Antibody Fv variants against monooxygenase YcnE

The target is monooxygenase YcnE from Methanimicrococcus: MLIVNAVIKIKPGTEKEFLEKVQPLITASRKDEGCLSYALFKSTEEENSFMMIEQWENPEMLEKHSQQPHYLKFGEDAGPLMAAELSIQAYPVAD

The starting Fv, numbered sequentially along each chain: VH: QITLKESGPTLVKPTQTLTLTCTFSGFSSGFFQMVASWIRQPPGKALEWLASIGIIDYESYNPSLKSRLTVTKDTSKNQVVLTMTNMDPVDTATYYCARIYMLYFDYWGQGTLVTVSS VL: DIQMTQSPSSLSTSVGDRVTITCRASQDIKDELAWYQQKPGKAPKLLIYDATSLQSGVASRFSGSGSGTDFTFTISSLQPEDVATYFCQQRRLFRWTFGQGTKLEIK

Here is the predicted structure of the unmutated complex.
């Protein structure tokens, strides 16, 4: 099992558009092969900062997810809203 | 439009290590994912996939060549680097890098011919 | 690994003819197959993905069909610019393998 923390930092004033663009990604990603969970969280301490917290059966399922049309479309739609490059941290879980 | 370009030596001696660099350019998205493969083609022969690197730097290798290959990524330089050890004349080929998109290769570099001879 | 076997290895035919190339996978790959065109001295160009889907900017005379283990690539009416080598490629699980290629020539 793989835990993924994807840190998303957006430009000031773009939260409404970001949340609208990310919802189709979330809905479709929960149906992707090997997705165990997929949820967006907002920082309570840092403005314009979010984390997608994900669980995947294995690294190959995550890599396949990154190649899905809904992932790639979100990348195109969210790119202009990003204040920093997407930061993805993946942690293998023992047992 | 995304473009890829291979760079590195065009002539190596047997037993030497080959290092090739693939440089990405021409992308306009801040949500860009640099996911690529190295593929080679001996003169007049079929394409052979060598290695790939994914969004979490997940490395995949051709099983028959795995002990000789290393792929790395430097997103700050927009580069993907292939290292292949113990080169032999049978490794003479055109080496391509290609972008992985929807798990297919939609953009290819022009290729670089690497000749292995004494 | 999944072996891809193409047939025929070479083909010589006339402008305007229908061209058919087949590709067989050593195991079920669903629709996870692409067709590429490679002209002499050039990098391959993606034509067909997911067995049947035409890549953007590719002429409609090119088509693909099949699923599972048996796949077909068709040129409905051969044009002079279609002289090339054609490859199938499977994309199952980050371990890509290619067919040996079909060299297409004009009589």
């Amino acid at each position: 099992m793989l835990i993924v923390n994807a840190v998303i930092k957006i430009k000031p004033g773009t939260e409404k558009e970001f949340l609208e663009k990310v919802q189709p990604l979330i809905t479709a990603s929960r149906k992707d092969e090997g997705c165990l969970s997929y949820a967006l969280f907002k920082s309570t301490e840092e403005e314009n900062s979010f984390m997608m917290i994900e669980q995947w059966e294995n690294p190959e399922m995550l890599e396949k997810h990154s190649q899905q049309p809904h992932y790639l479309k979100f990348g195109e739609d969210a790119g202009p809203l990003m204040a920093a490059e997407l930061s993805i941290q993946a942690y293998p879980v023992a047992d | 439009q995304i473009t890829l370009k291979e760079s590195g030596p065009t002539l190596v001696k047997p037993t030497q290590t080959l290092t090739l660099t693939c440089t990405f350019s021409g992308f306009s998205s801040g949500f860009f994912q640099m996911v690529a493969s190295w593929i080679r083609q001996p003169p007049g022969k079929a394409l052979e996939w060598l290695a790939s690197i994914g969004i979490i730097d997940y490395e995949s290798y051709n099983p028959s060549l795995k002990s000789r290959l290393t792929v790395t990524k430097d997103t700050s330089k927009n580069q993907v680097v292939l290292t292949m050890t113990n080169m032999d004349p049978v490794d003479t080929a055109t080496y391509y890098c290609a972008r992985i998109y929807m798990l297919y290769f939609d953009y290819w570099g022009q290729g670089t011919l690497v000749t292995v001879s004494s | 690994d999944i072996q891809m076997t193409q047939s025929p290895s070479s083909l010589s035919t006339s402008v305007g003819d229908r061209v058919t190339i087949t590709c067989r996978a050593s195991q079920d790959i669903k629709d996870e197959l692409a067709w590429y065109q490679q002209k002499p001295g050039k990098a391959p160009k993606l034509l067909i993905y997911d067995a049947t889907s035409l890549q953007s900017g590719v002429a409609s005379r090119f088509s693909g069909s099949g699923s599972g283990t048996d796949f077909t690539f068709t040129i409905s009416s051969l044009q002079p610019e279609d002289v090339a080598t054609y490859f199938c490629q499977q994309r199952r699980l980050f371990r890509w393998t290619f067919g040996q290629g079909t060299k297409l020539e004009i009589k």

Every structure and binding outcome here is computed, and none has been measured.

1. The first round changes V to Y at position H:35 and Y to P at position H:58 (H: and L: mark the binder's heavy and light chains; unprefixed residues are the target's). H:V35, in CDR-H1, grazes Q67. H:Y58, in CDR-H2, lies against helical P59, E60 and E63 and hydrogen-bonds to E60. Predicted affinity, with the starting design as reference, decreases sharply. No reliable pose emerges, so contacts cannot explain the loss. The starting design remains the parent, the best design so far, on which the next mutations are made.

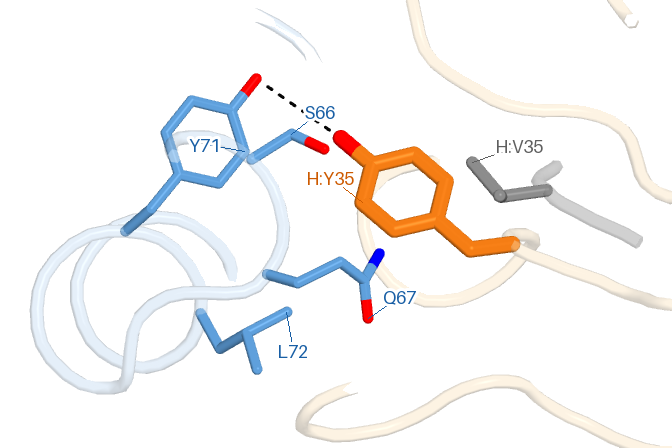
V to Y at H:35 near S66, Q67, Y71 and L72, with the old side chain gray, the new one orange and target residues blue. Dashes in these pictures mark polar contacts in a single prediction; only those that persist from model to model count as bonds in the text.

2. Next come G to L at position H:30 and Y to M at position H:58. H:G30, in CDR-H1, only brushes G79 and E85, while H:Y58 covers P59, E60 and E63. Modelled against the target, this variant shows a gain in affinity and becomes the parent. H:L30 nestles against the loop from M82 to E85 and forms a backbone-to-backbone hydrogen bond with L86. H:M58 keeps the tyrosine's neighbors but loses its hydrogen bond. Elsewhere, H:F31 reaches M82, and L:R92 is no longer near the like charge of K64. The added loop contact probably helps, though this round cannot separate the mutations.

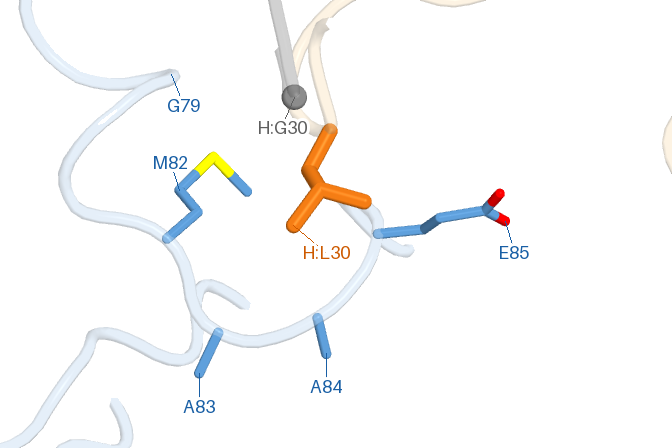
G to L at H:30, with G79 and M82 through E85.

3. Consider Q to M at position H:33, in CDR-H1, where the glutamine hydrogen-bonds to the backbone of L86. If I had to sum up the prediction in a word, it would be worse. Methionine only skims Y71, L86 and I88. It has no side-chain donor, so it likely gives up a polar bond for little nonpolar contact in return.

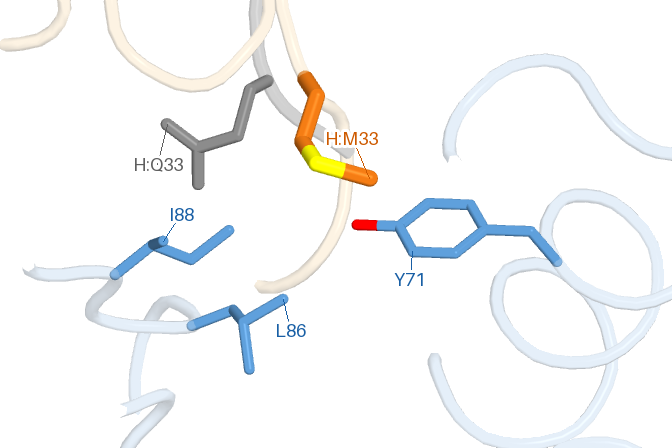
Q to M at H:33, with Y71, L86 and I88.

4. This round pairs F to Y at position H:31 with F to W at position L:94. H:F31, in CDR-H1, sits among Y71, F74, G75, M82 and L86; L:F94, in CDR-L3, meets E60, E63 and K64. Computed affinity decreases relative to the parent. H:Y31 rests only on G79 and L:W94 only on E63, while H:L30 loses its bond to L86. A hydroxyl may be hard to accommodate in the largely nonpolar site around H:31, although the tryptophan could also contribute.

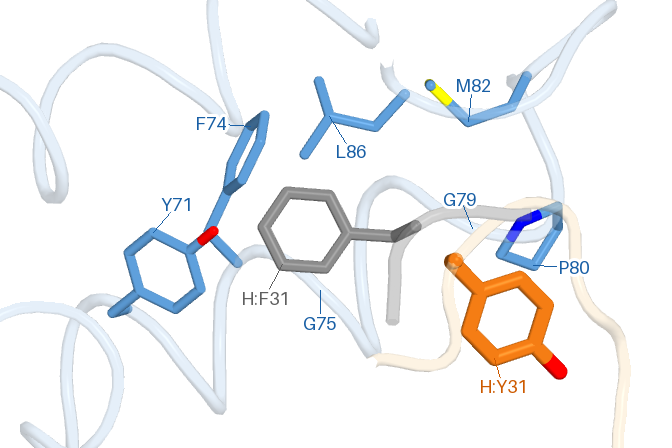
F to Y at H:31, with Y71, F74, G75, G79, M82 and L86.

5. Now take M to Y at position H:58 with F to N at position L:94. The methionine touches P59, E60 and E63, and the phenylalanine E60, E63 and K64. The prediction for this variant: a gain in affinity. Both mutations join H:L30 in the new parent. H:Y58 covers the same residues as methionine, and L:N94 has only glancing contact with E60 and K64. The contacts offer no clear explanation; perhaps a small polar residue suits that charged surface, or the tyrosine ring fits its helix better.

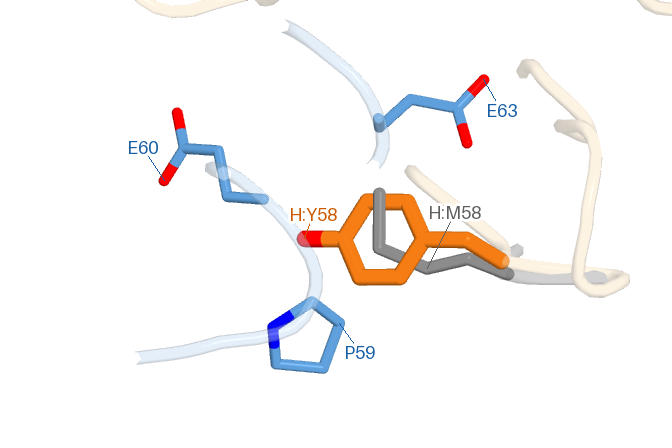
M to Y at H:58, with P59, E60 and E63.

6. The mutations are Q to V at position H:33 and I to Q at position H:100, in CDR-H3. In this parent, H:Q33 only brushes L86 and I88, and H:I100 grazes Q67. In brief, predicted binding is far worse. H:V33 skims I88, H:Q100 skims E63 and Q67, and H:Y101 gains a backbone hydrogen bond to Q67. These small changes do not account for so large a loss. The original residues may help shape the binder's loops.

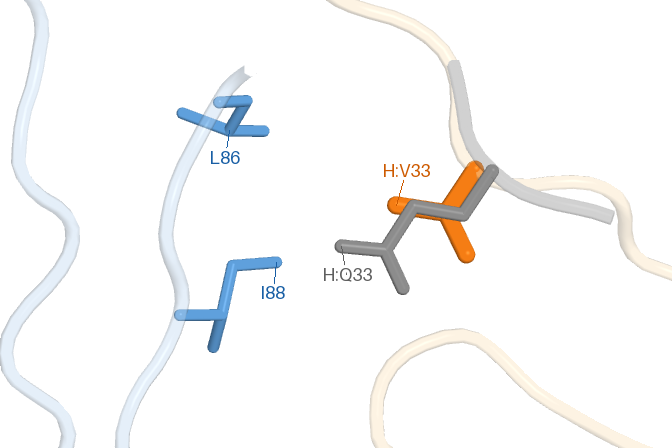
Q to V at H:33, with L86 and I88.

7. Take M to G at position H:102, in CDR-H3. The methionine leans on L72 while its backbone hydrogen-bonds to Q67. Against the parent, expected affinity falls steeply. Glycine still bonds to Q67 but loses L72. Although new contacts with Q67 and P69 appear nearby, CDR-H1 gives up contacts with Y71 and L72 and the H:L30 bond to L86. Removing the side chain plausibly costs both nonpolar contact and loop rigidity.

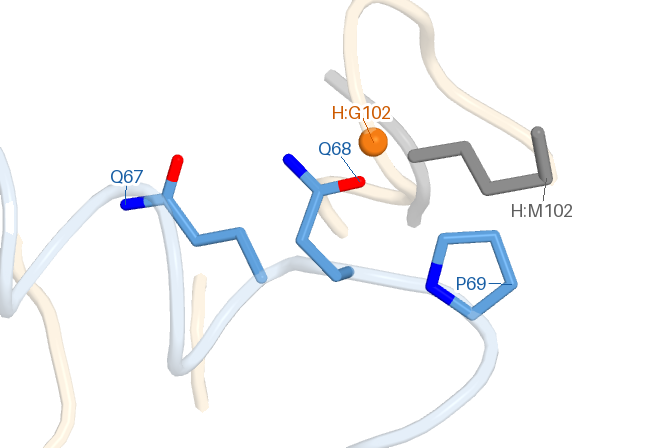
M to G at H:102, with Q67, Q68 and P69, the old binder overlaid on the new pose.

8. Within CDR-H3, this round changes I to H at position H:100 and L to I at position H:103. H:I100 grazes Q67, whereas H:L103 lies against it and bonds to it through the backbone. Modelled against the target, the pair gives a large loss in affinity. H:H100 now contacts and hydrogen-bonds to Q67, but H:I103 has no stable partner, and H:F32 leaves L72, G75 and E76. The new bond apparently cannot repay these losses, though either mutation could be responsible.

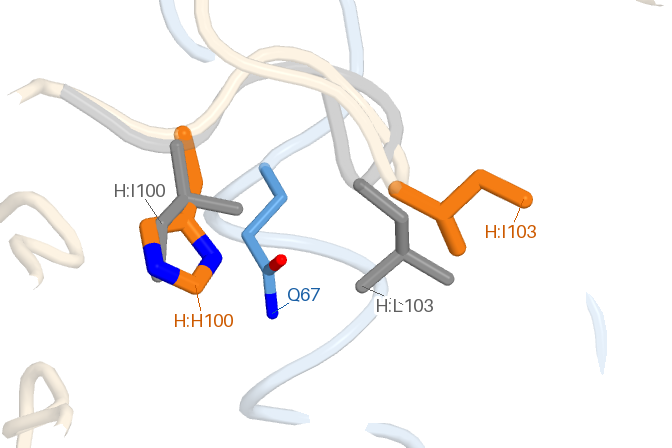
I to H at H:100 and L to I at H:103, with Q67, the old binder overlaid on the new pose.

9. Here the mutations are F to V at position H:31 and Y to A at position H:58. The first ring occupies the site lined by Y71, F74, G75, M82 and L86; the second covers P59, E60 and E63. My summary of the prediction: much worse. Valine retains only G75 and M82, and alanine scarcely reaches E63. Shrinking both side chains probably removes too much buried surface, despite a new salt bridge between L:E32 and K64.

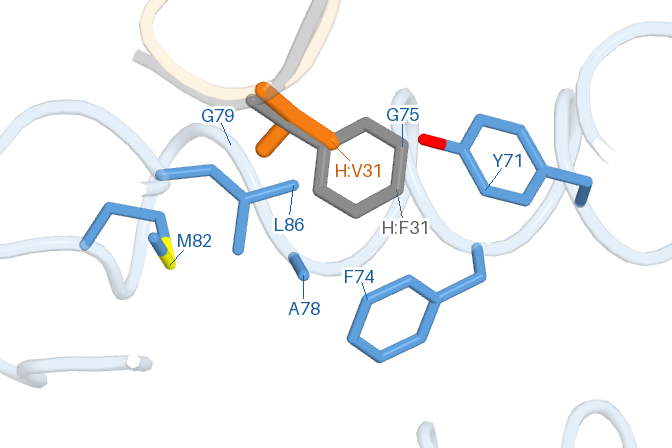
F to V at H:31, with Y71, F74, G75, M82 and L86.

10. This round combines F to Q at position H:31 with I to R at position H:55, in CDR-H2. H:F31 fills its nonpolar site, while H:I55 touches S66 and bonds through its backbone to E63. Predicted affinity drops far below the parent's. H:R55 keeps those contacts, reaches Y71, and adds hydrogen bonds to Q67 and the S66 backbone. However, H:Q31 touches only E85, and H:L30 loses M82, A84 and E85. The added polar bonds seem a poor exchange for the nonpolar contacts of CDR-H1.

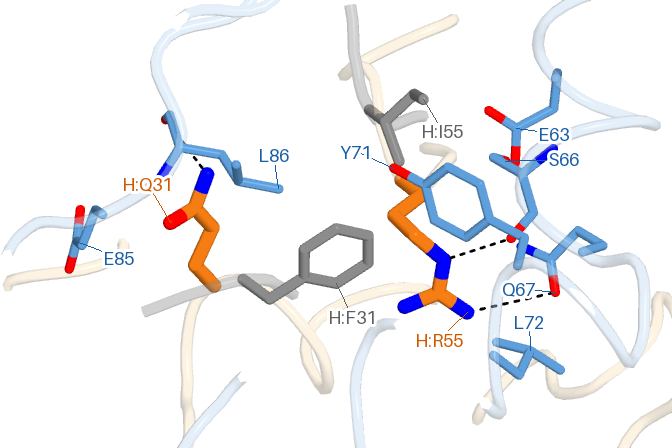
I to R at H:55 and F to Q at H:31, with E63, S66, Q67, Y71 and E85.

11. Next is I to H at position H:55 alone, replacing the residue that meets S66 and E63. The computed result: a large loss in affinity. Histidine preserves both contacts, adds Y71 and I88, and hydrogen-bonds to Y71, so lost contact is not the explanation. Burying a polar ring may be costly. K64 also gains a salt bridge with L:E32 but comes near the like charge of L:R91.

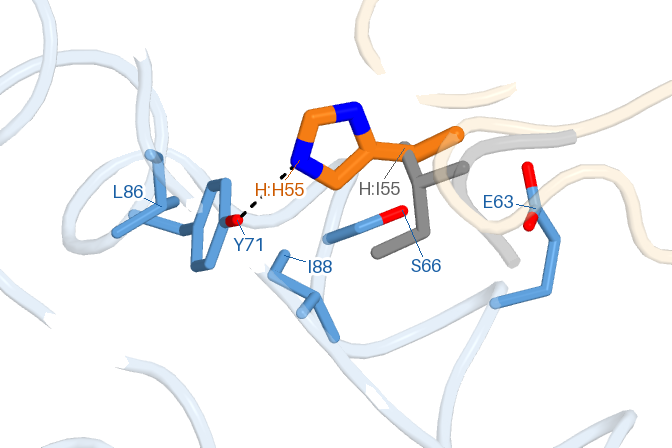
I to H at H:55, with E63, S66, Y71, L86 and I88.

12. Consider L to H at position H:30. The leucine rests on M82, A84 and E85 and pairs its backbone with that of L86. Put briefly, the prediction is far worse. Histidine keeps all of this, adding A83 and a hydrogen bond to the E85 backbone, while H:F32 loses E76. Contacts alone do not explain the size of the drop. Leucine may simply suit the methionine and alanines better, since histidine pays more to shed its water.

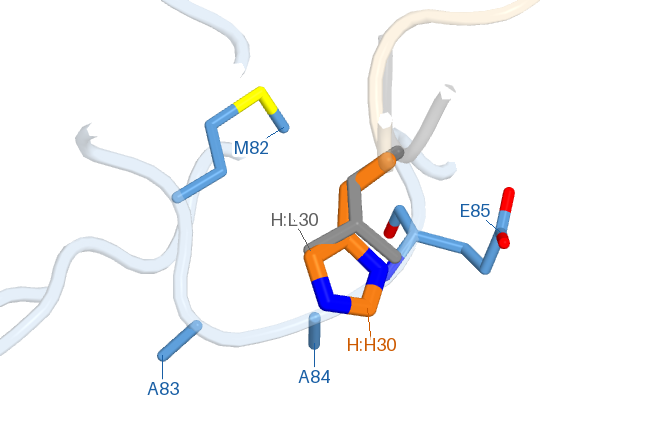
L to H at H:30, with M82, A83, A84 and E85.

13. The mutation is G to R at position H:54, a CDR-H2 residue in faint contact with E63. With the parent as reference, modelled affinity decreases. Arginine forms a salt bridge with E63, but the binder shifts on the target and H:L30 comes away from M82, A84 and E85. Making room for the long side chain probably costs more than the charge pair returns.

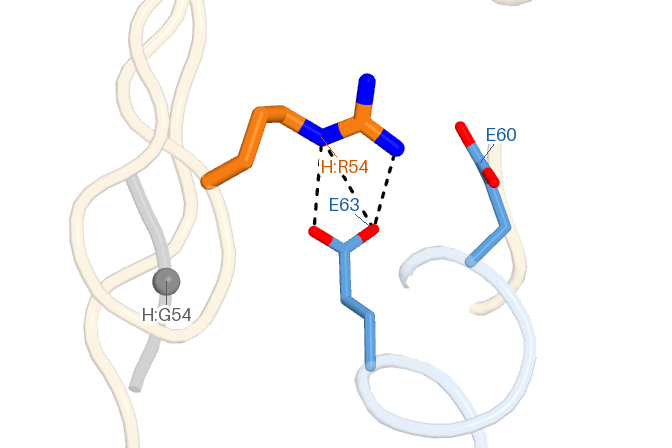
G to R at H:54, with E60 and E63.

14. This round changes F to L at position H:31 and L to N at position L:93, in CDR-L3. H:F31 contacts Y71, F74, G75, M82 and L86, while L:L93 just brushes E60. For this variant, the prediction is a large loss in affinity. H:L31 trades Y71 and F74 for A78 and G79, and L:N93 makes no lasting contact. H:L30 loses its bond to L86, and H:F32 leaves L72 and G75. Contact between aromatic rings may help seat CDR-H1, though the light-chain mutation cannot be excluded as a cause.

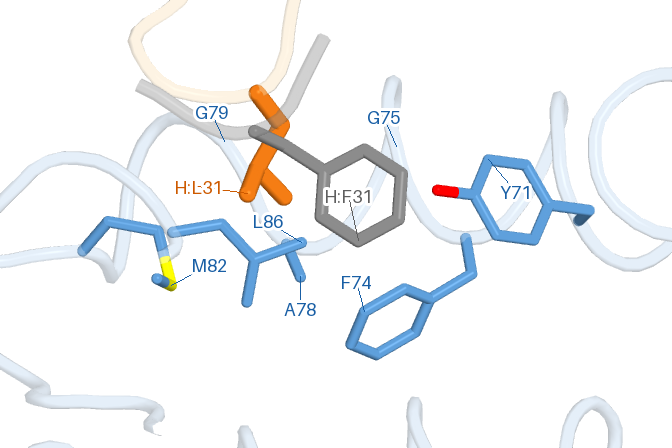
F to L at H:31, with Y71, F74, G75, A78, G79, M82 and L86.

15. Now take L to G at position H:30, where leucine lies along M82, A84 and E85. Summed up, expected binding is much worse. The backbone bond to L86 survives, but the side-chain contacts vanish and H:F31 loses M82. This single mutation isolates the value of the leucine, and suggests that it drove the gain in round 2.

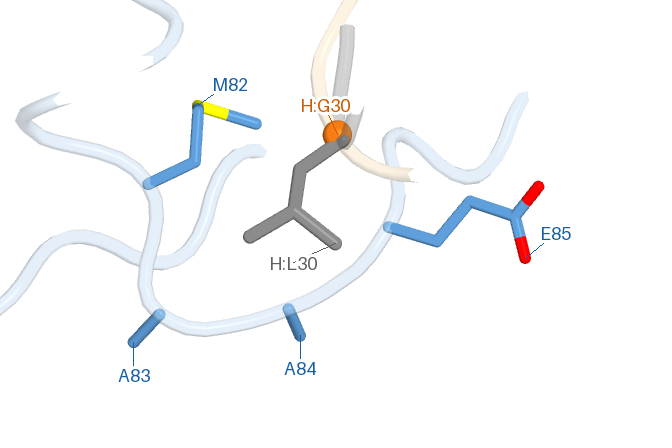
L to G at H:30, with M82, A83, A84 and E85.

16. The mutations are F to Y at position H:32, in CDR-H1, and M to R at position H:102. H:F32 lies on helical L72, G75 and E76; H:M102 touches L72 and bonds to Q67. Predicted affinity decreases from the parent's. H:Y32 still covers L72 and G75 and hydrogen-bonds to the backbone at L72 and E76, while H:R102 keeps the methionine's contacts. With so little lost, the cause is unclear, but both mutations bring polar groups toward the hydrophobic L72, which may be unfavorable.

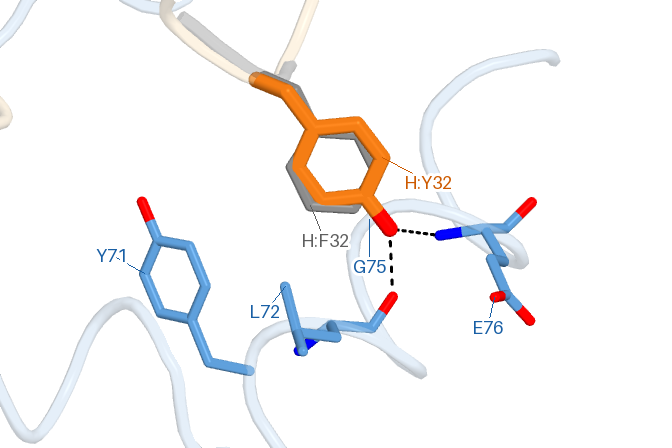
F to Y at H:32, with Y71, L72, G75 and E76.

17. Here L to G at position H:30 accompanies G to F at position H:54. H:L30 holds the target loop at M82, A84, E85 and L86, and H:G54 grazes E63. Modelled against the target, the variant shows a large loss in affinity. H:F54 settles against E63, but H:G30 has no persistent contact and H:L103 loses its bond to Q67. Removing the leucine was damaging by itself in round 15, so the phenylalanine's share is unknown.

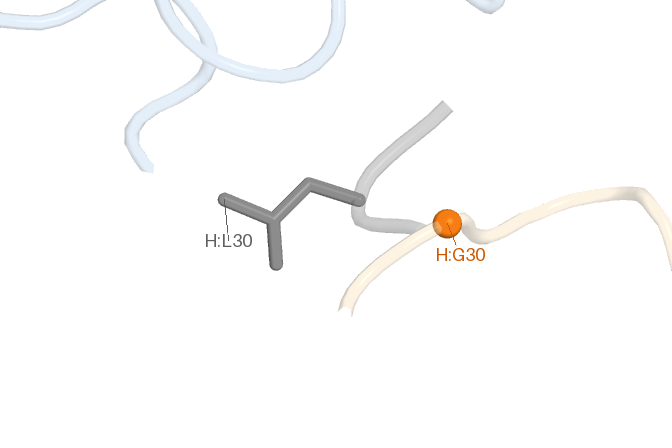
L to G at H:30, the old binder overlaid on the new pose, with no target residue near enough to draw.

18. Consider M to Y at position H:102, where methionine meets L72 and bonds through its backbone to Q67. In a word, the prediction is better, and the mutation is kept. Tyrosine preserves both interactions and extends to P69. Aromatic rings often sit well against proline, and this one plausibly spans P69 and L72 with a broad, rigid surface that glycine, methionine and arginine cannot offer.

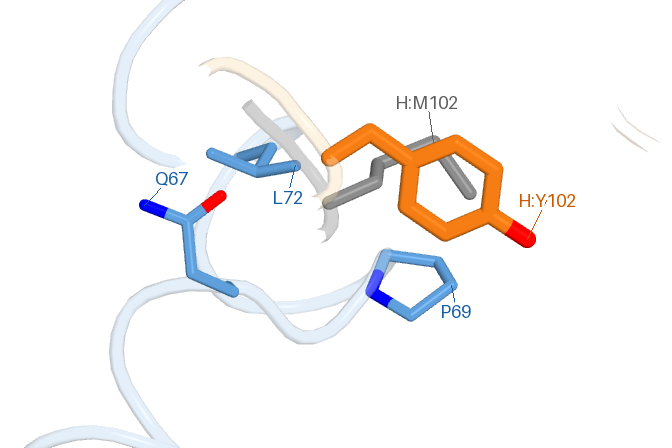
M to Y at H:102, with Q67, P69 and L72.

The best design overall is that of round 18: VH: QITLKESGPTLVKPTQTLTLTCTFSGFSSLFFQMVASWIRQPPGKALEWLASIGIIDYESYNPSLKSRLTVTKDTSKNQVVLTMTNMDPVDTATYYCARIYYLYFDYWGQGTLVTVSS VL: DIQMTQSPSSLSTSVGDRVTITCRASQDIKDELAWYQQKPGKAPKLLIYDATSLQSGVASRFSGSGSGTDFTFTISSLQPEDVATYFCQQRRLNRWTFGQGTKLEIK

It differs from the start by G to L at position H:30, M to Y at position H:102 and F to N at position L:94. Its predicted binding is far better than the starting design's, and its interface is modelled with confidence.

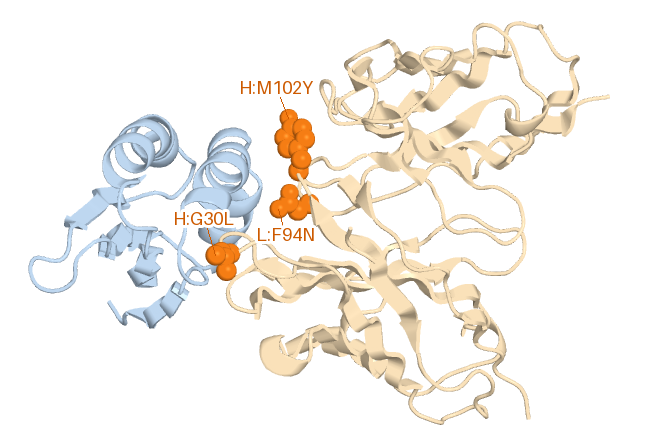
The whole final complex, with the target pale blue, the binder pale orange and side chains that differ from the start as orange spheres.

What does this target want from a binder? The predictions favor a heavy-chain interface built from nonpolar and aromatic side chains and backbone hydrogen bonds. In CDR-H1, that means leucine at H:30 along the loop from M82 to L86, phenylalanine at H:31 beside Y71 and F74, and phenylalanine at H:32 on L72, G75 and E76. The evidence for both phenylalanines comes from paired mutations.

In CDR-H2, they favor glycine at H:54, isoleucines at H:55 and H:56 against L62, S66 and I88, and tyrosine at H:58 over P59, E60 and E63. In CDR-H3, tyrosine at H:102 covers P69 and L72, H:Y101 touches L72 and bonds to E76, and the backbones of H:Y102 and H:L103 hold Q67. The light chain contributes little direct contact, and a small polar residue is acceptable at L:94.

The predictions argue against glycine at H:30 or H:102, histidine at H:30 or H:55, arginine at H:54, and the nonpolar replacements tried for H:Q33. An extra hydrogen bond or salt bridge is a poor reason to accept a mutation here, especially when it loosens the hold of CDR-H1.